Researcher: The target is the DNA mismatch repair protein MutT, possibly one domain of it, and the binder is a nanobody.

Target: MKVSTLCYINDGFKTLMLHRTKKENDMHKGKWNGLGGKLESGESPEECVKREVFEESGLKISSPILRGIITFPEFDTQNDWLVFIYTTNKFKGKLIESDEGDLDWIPNQKINTLNLWEGDKIFMEWLQKEKFFSAKFIYKKGVLKNYNVIFY

Starting design: QVQLQESGGGLVQAGGSLRLSCAASGRLSSLYLVGWFRQAPGKEREFVTAINVKGDSTNYADSVKGRFTISRDNAKNTAYLQMNSLKPEDTAVYYCAGTRVFPTDNPGTWTYWGQGTQVTVSS

How does it sit?

Modeller: Numbering each chain sequentially, binder Leu33 in CDR1 and Ala50, Asn52, Ser57 and Asn59 in CDR2 surround Phe13 on a target loop. CDR3's Phe102 nestles between the target's strands and helices. All structures and outcomes here are computational predictions, unconfirmed by experiment.

Researcher: What about S57N/F102I? Ser57 rests on target Phe13, and Phe102 against residues including target Tyr8, Thr15, Ile111 and Leu127.

Modeller: Predicted affinity falls. Asn57 adds a hydrogen bond to target Asp11, but Ile102 loses target Tyr8, Thr15 and Ile111, perhaps filling that pocket less well than a ring.

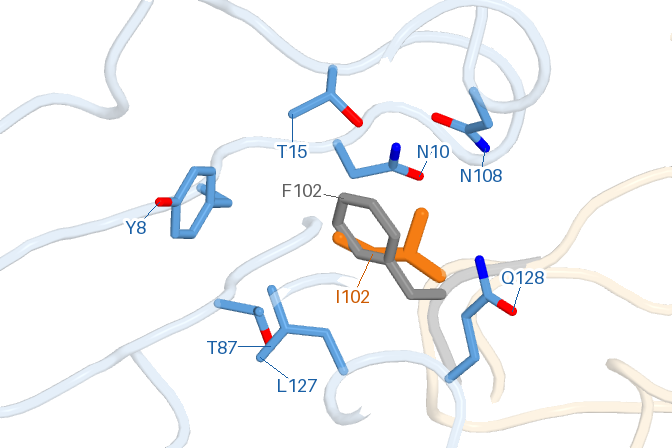
F102I near target Tyr8, Thr15 and Leu127, with the old side chain gray, the new orange and the target blue. Here and below, any dashes link polar atoms that lie close in one sampled model; the discussion ignores those that don't recur across predictions.

Researcher: And T58K, where CDR2's Thr58 grazes target Phe13?

Modeller: Predicted affinity holds about level. Lysine also only grazes it, so this position probably contributes little.

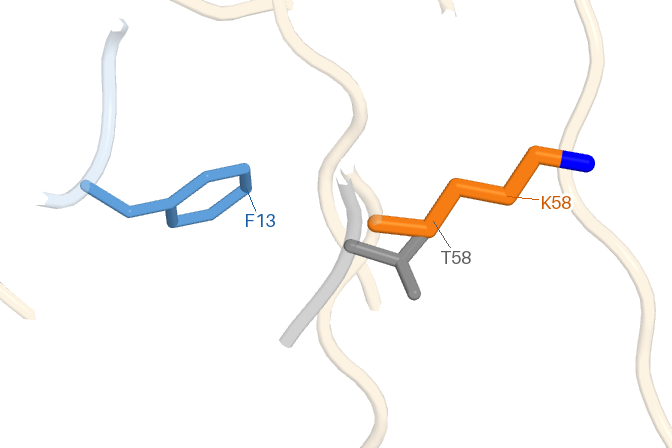
T58K beside target Phe13.

Researcher: In CDR3, Pro103 brushes target Asn10, Gly12 and Asn108, and Tyr112 brushes target Glu130. What does P103S/Y112W do?

Modeller: It underperforms in silico. Ser103's backbone bonds to target Asn108 and Trp112 lies against Glu130, gains that leave the decline unexplained.

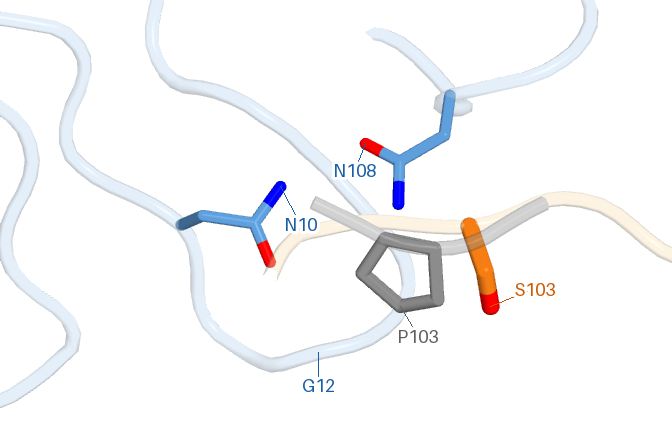
P103S near target Asn10, Gly12 and Asn108.

Researcher: Y32S/F102G removes CDR1's ring from target Asn89 and CDR3's from the pocket. What happens?

Modeller: Predicted affinity is roughly unchanged. The nanobody repositions, with Ser32 hydrogen-bonding to target Asn89 and Gly102's backbone to target Asn108. The new arrangement may offset the lost packing. The start remains the working design.

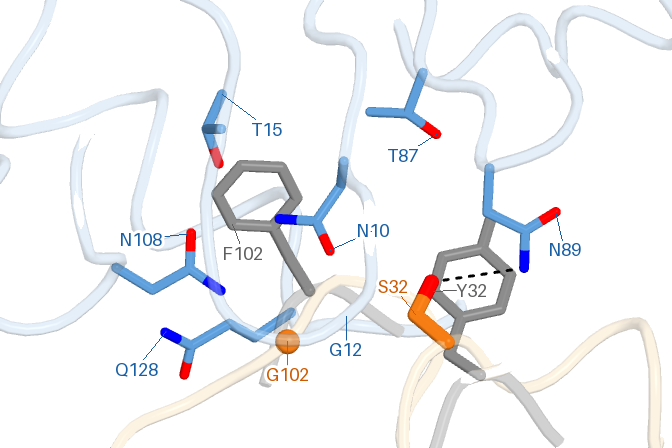
Y32S/F102G near target Thr15, Asn89 and Asn108.

Researcher: And K54R/R100T? CDR2's Lys54 bonds to the backbone of target Phe91, while CDR3's Arg100 skims target Glu130.

Modeller: This mutant is predicted to bind more tightly and becomes the working design. Arg54 keeps the bond and also lies against Phe91, which may suit its broad, flat guanidinium group. Thr100 just brushes target Gln128. Either mutation could be responsible.

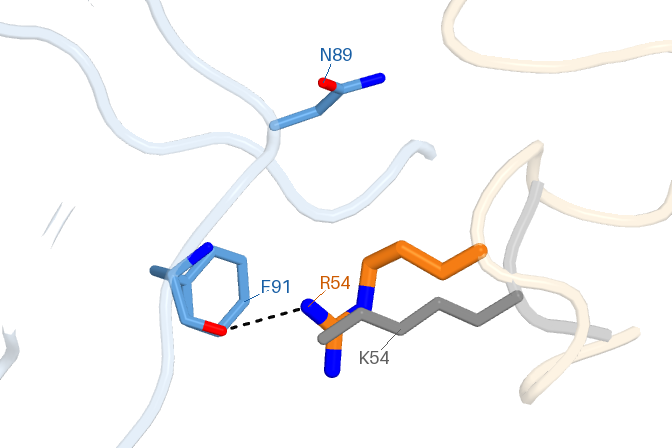
K54R beside target Asn89 and Phe91.

Researcher: How does F102Y/T109S fare? Phe102's pocket now includes target Met124, and CDR3's Thr109 hardly touches target Gln128.

Modeller: Predicted affinity drops. Ser109 remains peripheral, while Tyr102 loses target Thr15, Asn108 and Ile111. Its hydroxyl may fit poorly in this largely nonpolar pocket.

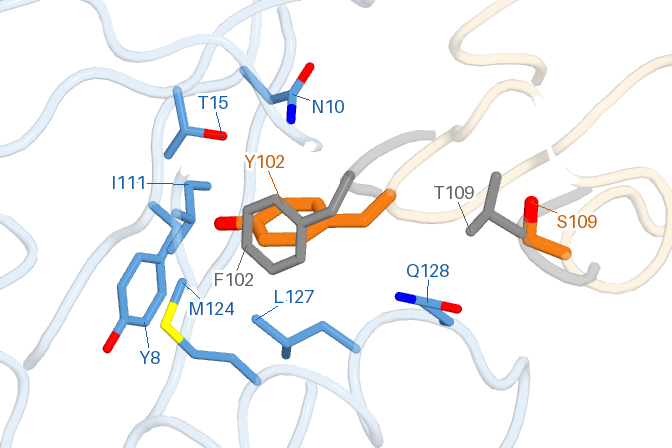
F102Y/T109S near target Tyr8, Met124 and Gln128.

Researcher: What of L33F, where leucine sits against target Gly12 and Phe13?

Modeller: It is predicted to bind far more weakly, with no reliable placement. The larger, rigid ring probably crowds the target loop.

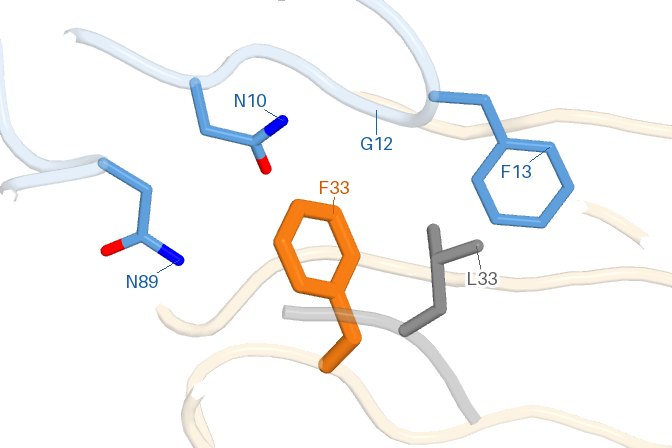
L33F beside target Gly12 and Phe13.

Researcher: And P103A? Pro103's backbone now bonds to target Asn108.

Modeller: It outperforms the working design in silico and replaces it. Ala103 keeps the bond, binder Ser30 gains one to target Glu130, and Arg54 reaches target Asp11 and Asn89's backbone. Removing proline's constraint may let the loops settle.

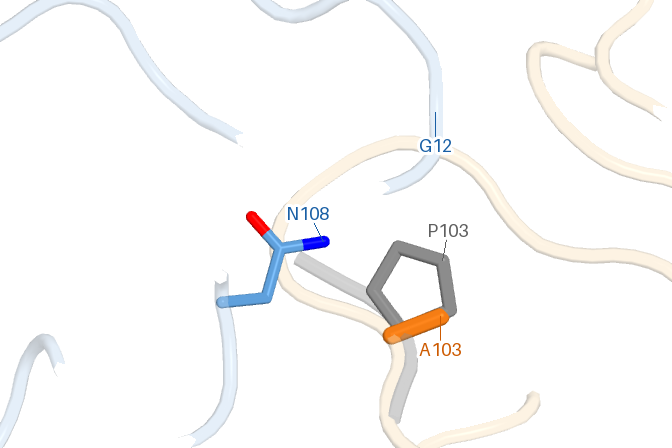
P103A beside target Gly12 and Asn108.

Researcher: Tyr32 now bonds to target Thr87 and Thr88's backbone, and CDR3's Val101 contacts target Asn10, Thr87 and Leu127. What about Y32F/V101T?

Modeller: Predicted affinity falls sharply. The pose moves, Phe32 lacks both bonds, and Thr101 has no lasting contact. Losing the tyrosine hydroxyl and making position 101 polar could each be costly.

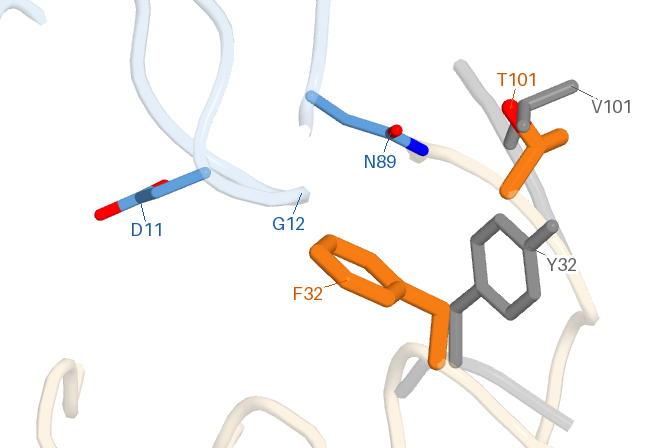
Y32F/V101T near target Asp11, Gly12 and Asn89, with the old binder overlaid on the new pose.

Researcher: And S29D/F102L? CDR1's Ser29 grazes target Ile65, and Phe102 occupies its pocket.

Modeller: The mutant underperforms badly in silico. Asp29 finds no stable partner. Leu102 keeps target Leu127 but loses Tyr8, Thr15, Ile111 and Met124, suggesting that hydrophobicity alone cannot replace the ring's shape.

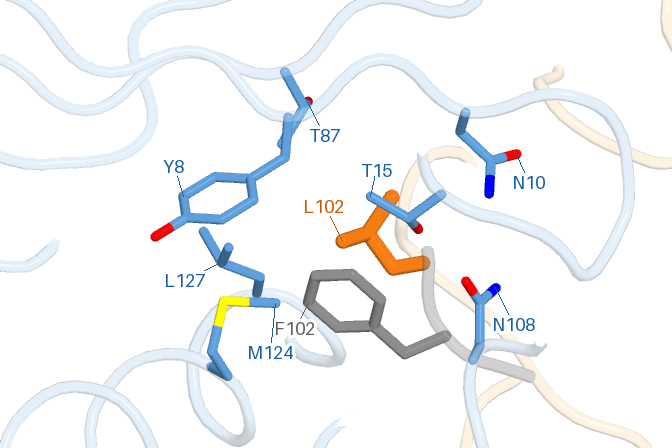
F102L among target Tyr8, Thr15, Met124 and Leu127.

Researcher: What does A103Q do, given alanine's backbone bond to target Asn108?

Modeller: Predicted affinity plunges. Gln103 loses that bond and only skims target Gln109, while binder Tyr32 leaves target Thr88. The longer side chain probably lacks room.

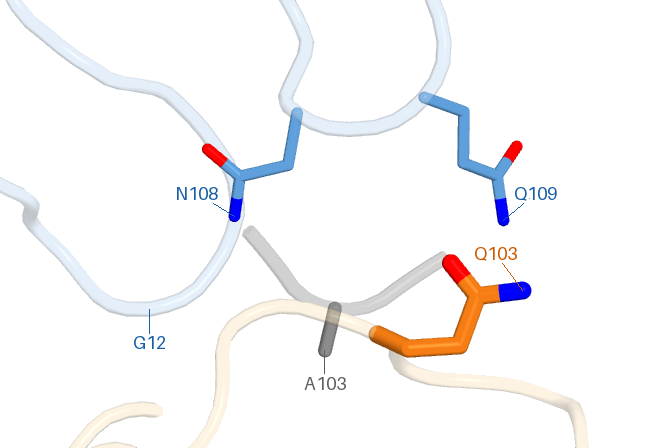
A103Q beside target Asn108 and Gln109.

Researcher: And R54S/T111V? Arg54 spans target Asp11, Asn89 and Phe91, and CDR3's Thr111 bonds to target Gln128's backbone.

Modeller: It is predicted to bind much more weakly. Ser54 seems too short to hold arginine's partners. Val111 touches target Glu130 but has no hydroxyl for the old bond.

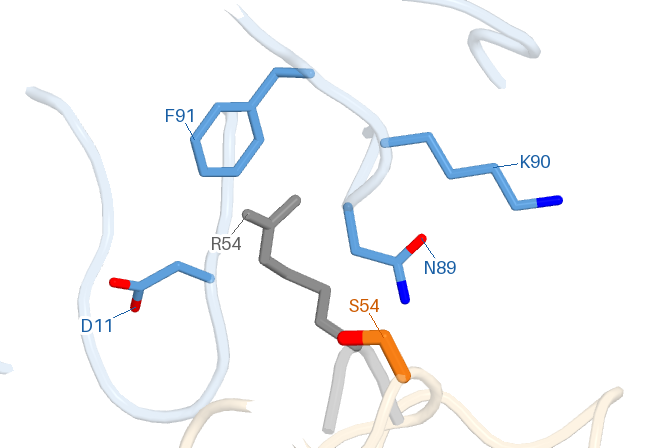
R54S near target Asp11, Asn89 and Phe91.

Researcher: Asn52 bonds to target Asp11's backbone and touches Phe13, while Phe102 sits by target Tyr8 and Leu127. How about N52M/F102V?

Modeller: Predicted affinity falls steeply, and no trustworthy pose emerges. Methionine lacks the hydrogen-bonding amide and valine offers less packing surface; either might matter.

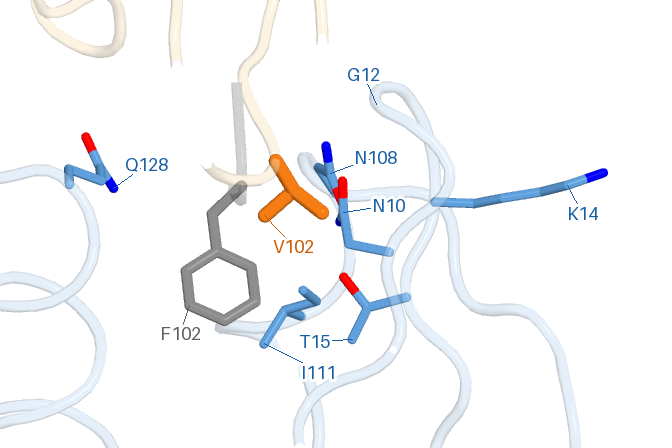
F102V overlaid on the earlier pose, near target Thr15, Ile111 and Gln128.

Researcher: And Y32L/T100R? Tyr32 bonds to target Thr87 and Thr88, and Thr100 to target Arg67.

Modeller: In silico, it underperforms by a wide margin. The binder shifts, leaving Leu32 against target Gly12 and Asn89 and Arg100 against target Glu130. Losing those hydrogen bonds may loosen the fit.

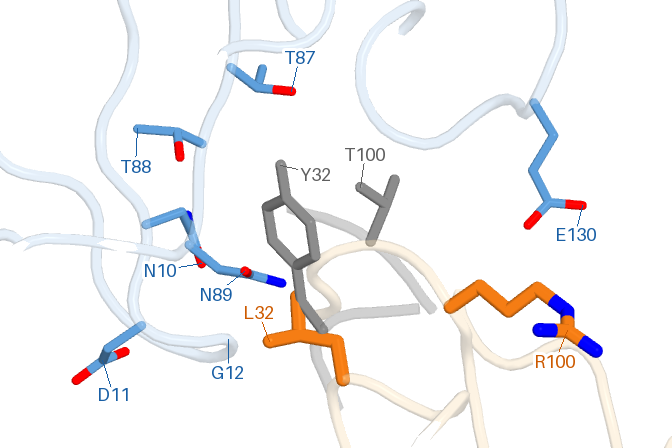
Y32L/T100R near target Thr87, Asn89 and Glu130.

Researcher: What about V101I/T109S? Val101 meets target Asn10, Thr87 and Leu127, while Thr109 brushes target Gln128.

Modeller: Predicted affinity rises, making this the working design. Ile101 keeps valine's partners and adds a backbone bond to Gln128; Ser109 makes no persistent contact. Isoleucine's extra carbon may improve the fit, though neither mutation appears alone.

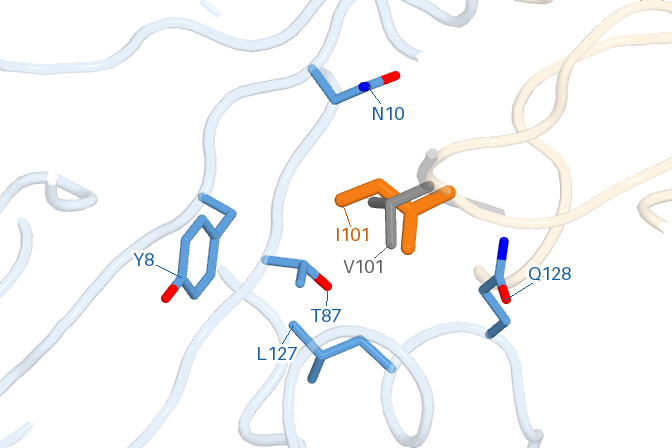
V101I among target Asn10, Thr87, Leu127 and Gln128.

Researcher: And S30T/F102Y, with CDR1's Ser30 bonded to target Glu130 and Phe102 in its pocket?

Modeller: This one is predicted to bind far more weakly and has no dependable pose. The tyrosine hydroxyl is again a suspect, but threonine's extra methyl could also interfere.

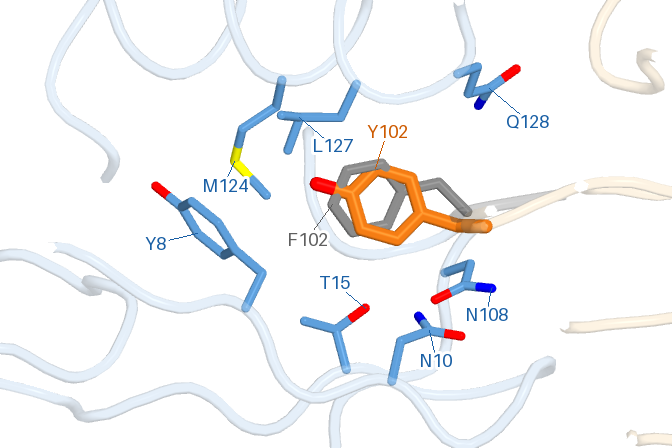
F102Y among target Tyr8, Thr15, Met124 and Leu127.

Researcher: How does Y32F/S57N fare? Tyr32 still bonds to target Thr87 and Thr88, and Ser57 touches target Phe13.

Modeller: Predicted affinity drops heavily. Phe32 retains most of the packing but neither bond, implicating the hydroxyl. Asn57 may share the cost, as it leaves Phe13 and merely grazes target Asp11.

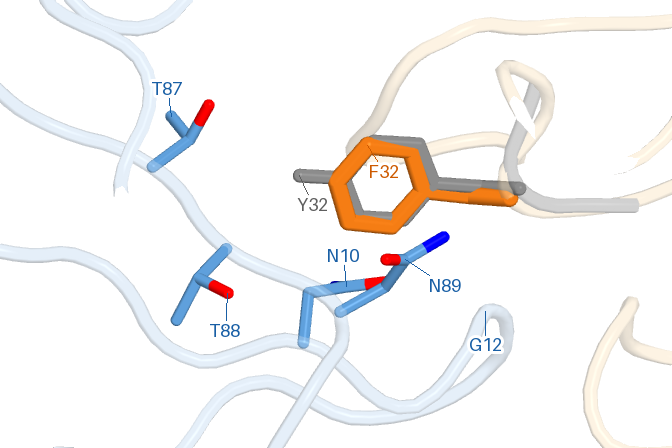
Y32F beside target Thr87, Thr88 and Asn89.

Researcher: And S29F/N52V? Ser29 skims target Ile65, and Asn52 holds target Asp11's backbone and Phe13.

Modeller: It greatly underperforms in silico. Phe29 finds no steady partner. Val52 still touches Phe13 but cannot bond to Asp11, and binder Tyr32 loses its bond to target Thr87. The missing amide is a plausible cause.

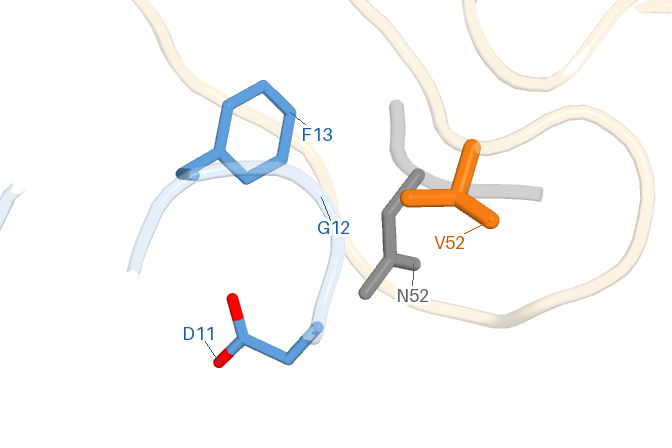
N52V beside target Asp11, Gly12 and Phe13.

Researcher: Which design comes out best?

Modeller: The working design, carrying K54R/R100T/V101I/P103A/T109S. It is predicted to bind far more tightly than the start, with a confidently modelled interface.

Final design: QVQLQESGGGLVQAGGSLRLSCAASGRLSSLYLVGWFRQAPGKEREFVTAINVRGDSTNYADSVKGRFTISRDNAKNTAYLQMNSLKPEDTAVYYCAGTTIFATDNPGSWTYWGQGTQVTVSS

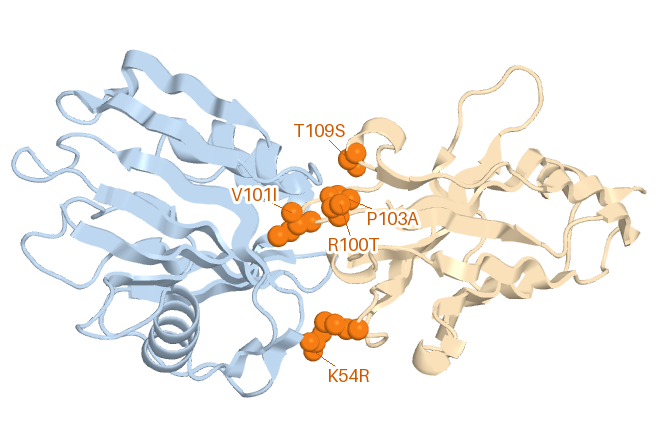
The final complex, with the target pale blue, the binder pale orange and the changed side chains as orange spheres.

Researcher: So what does this target want?

Modeller: The predictions favor a nonpolar pair in CDR3: Ile101 against target Thr87 and Leu127, and Phe102 in the pocket lined by target Tyr8, Ile111 and Met124. Beside them, small Ala103 bonds through its backbone to target Asn108. Hydrogen bonds come from binder Tyr32 to target Thr87 and Thr88, Asn52 to target Asp11, and long Arg54 to the backbone of target Asn89 and Phe91. Binder Leu33 suits the spot against target Gly12 and Phe13.

The predictions argue against phenylalanine at binder position 33 and glutamine at 103. More tentatively, since these mutations come paired, avoid shortening Arg54, making 101 polar, or removing the hydrogen-bonding groups at 32 and 52. Every mutant replacing Phe102 also fares worse, except the repositioned Y32S/F102G, which only matches the start.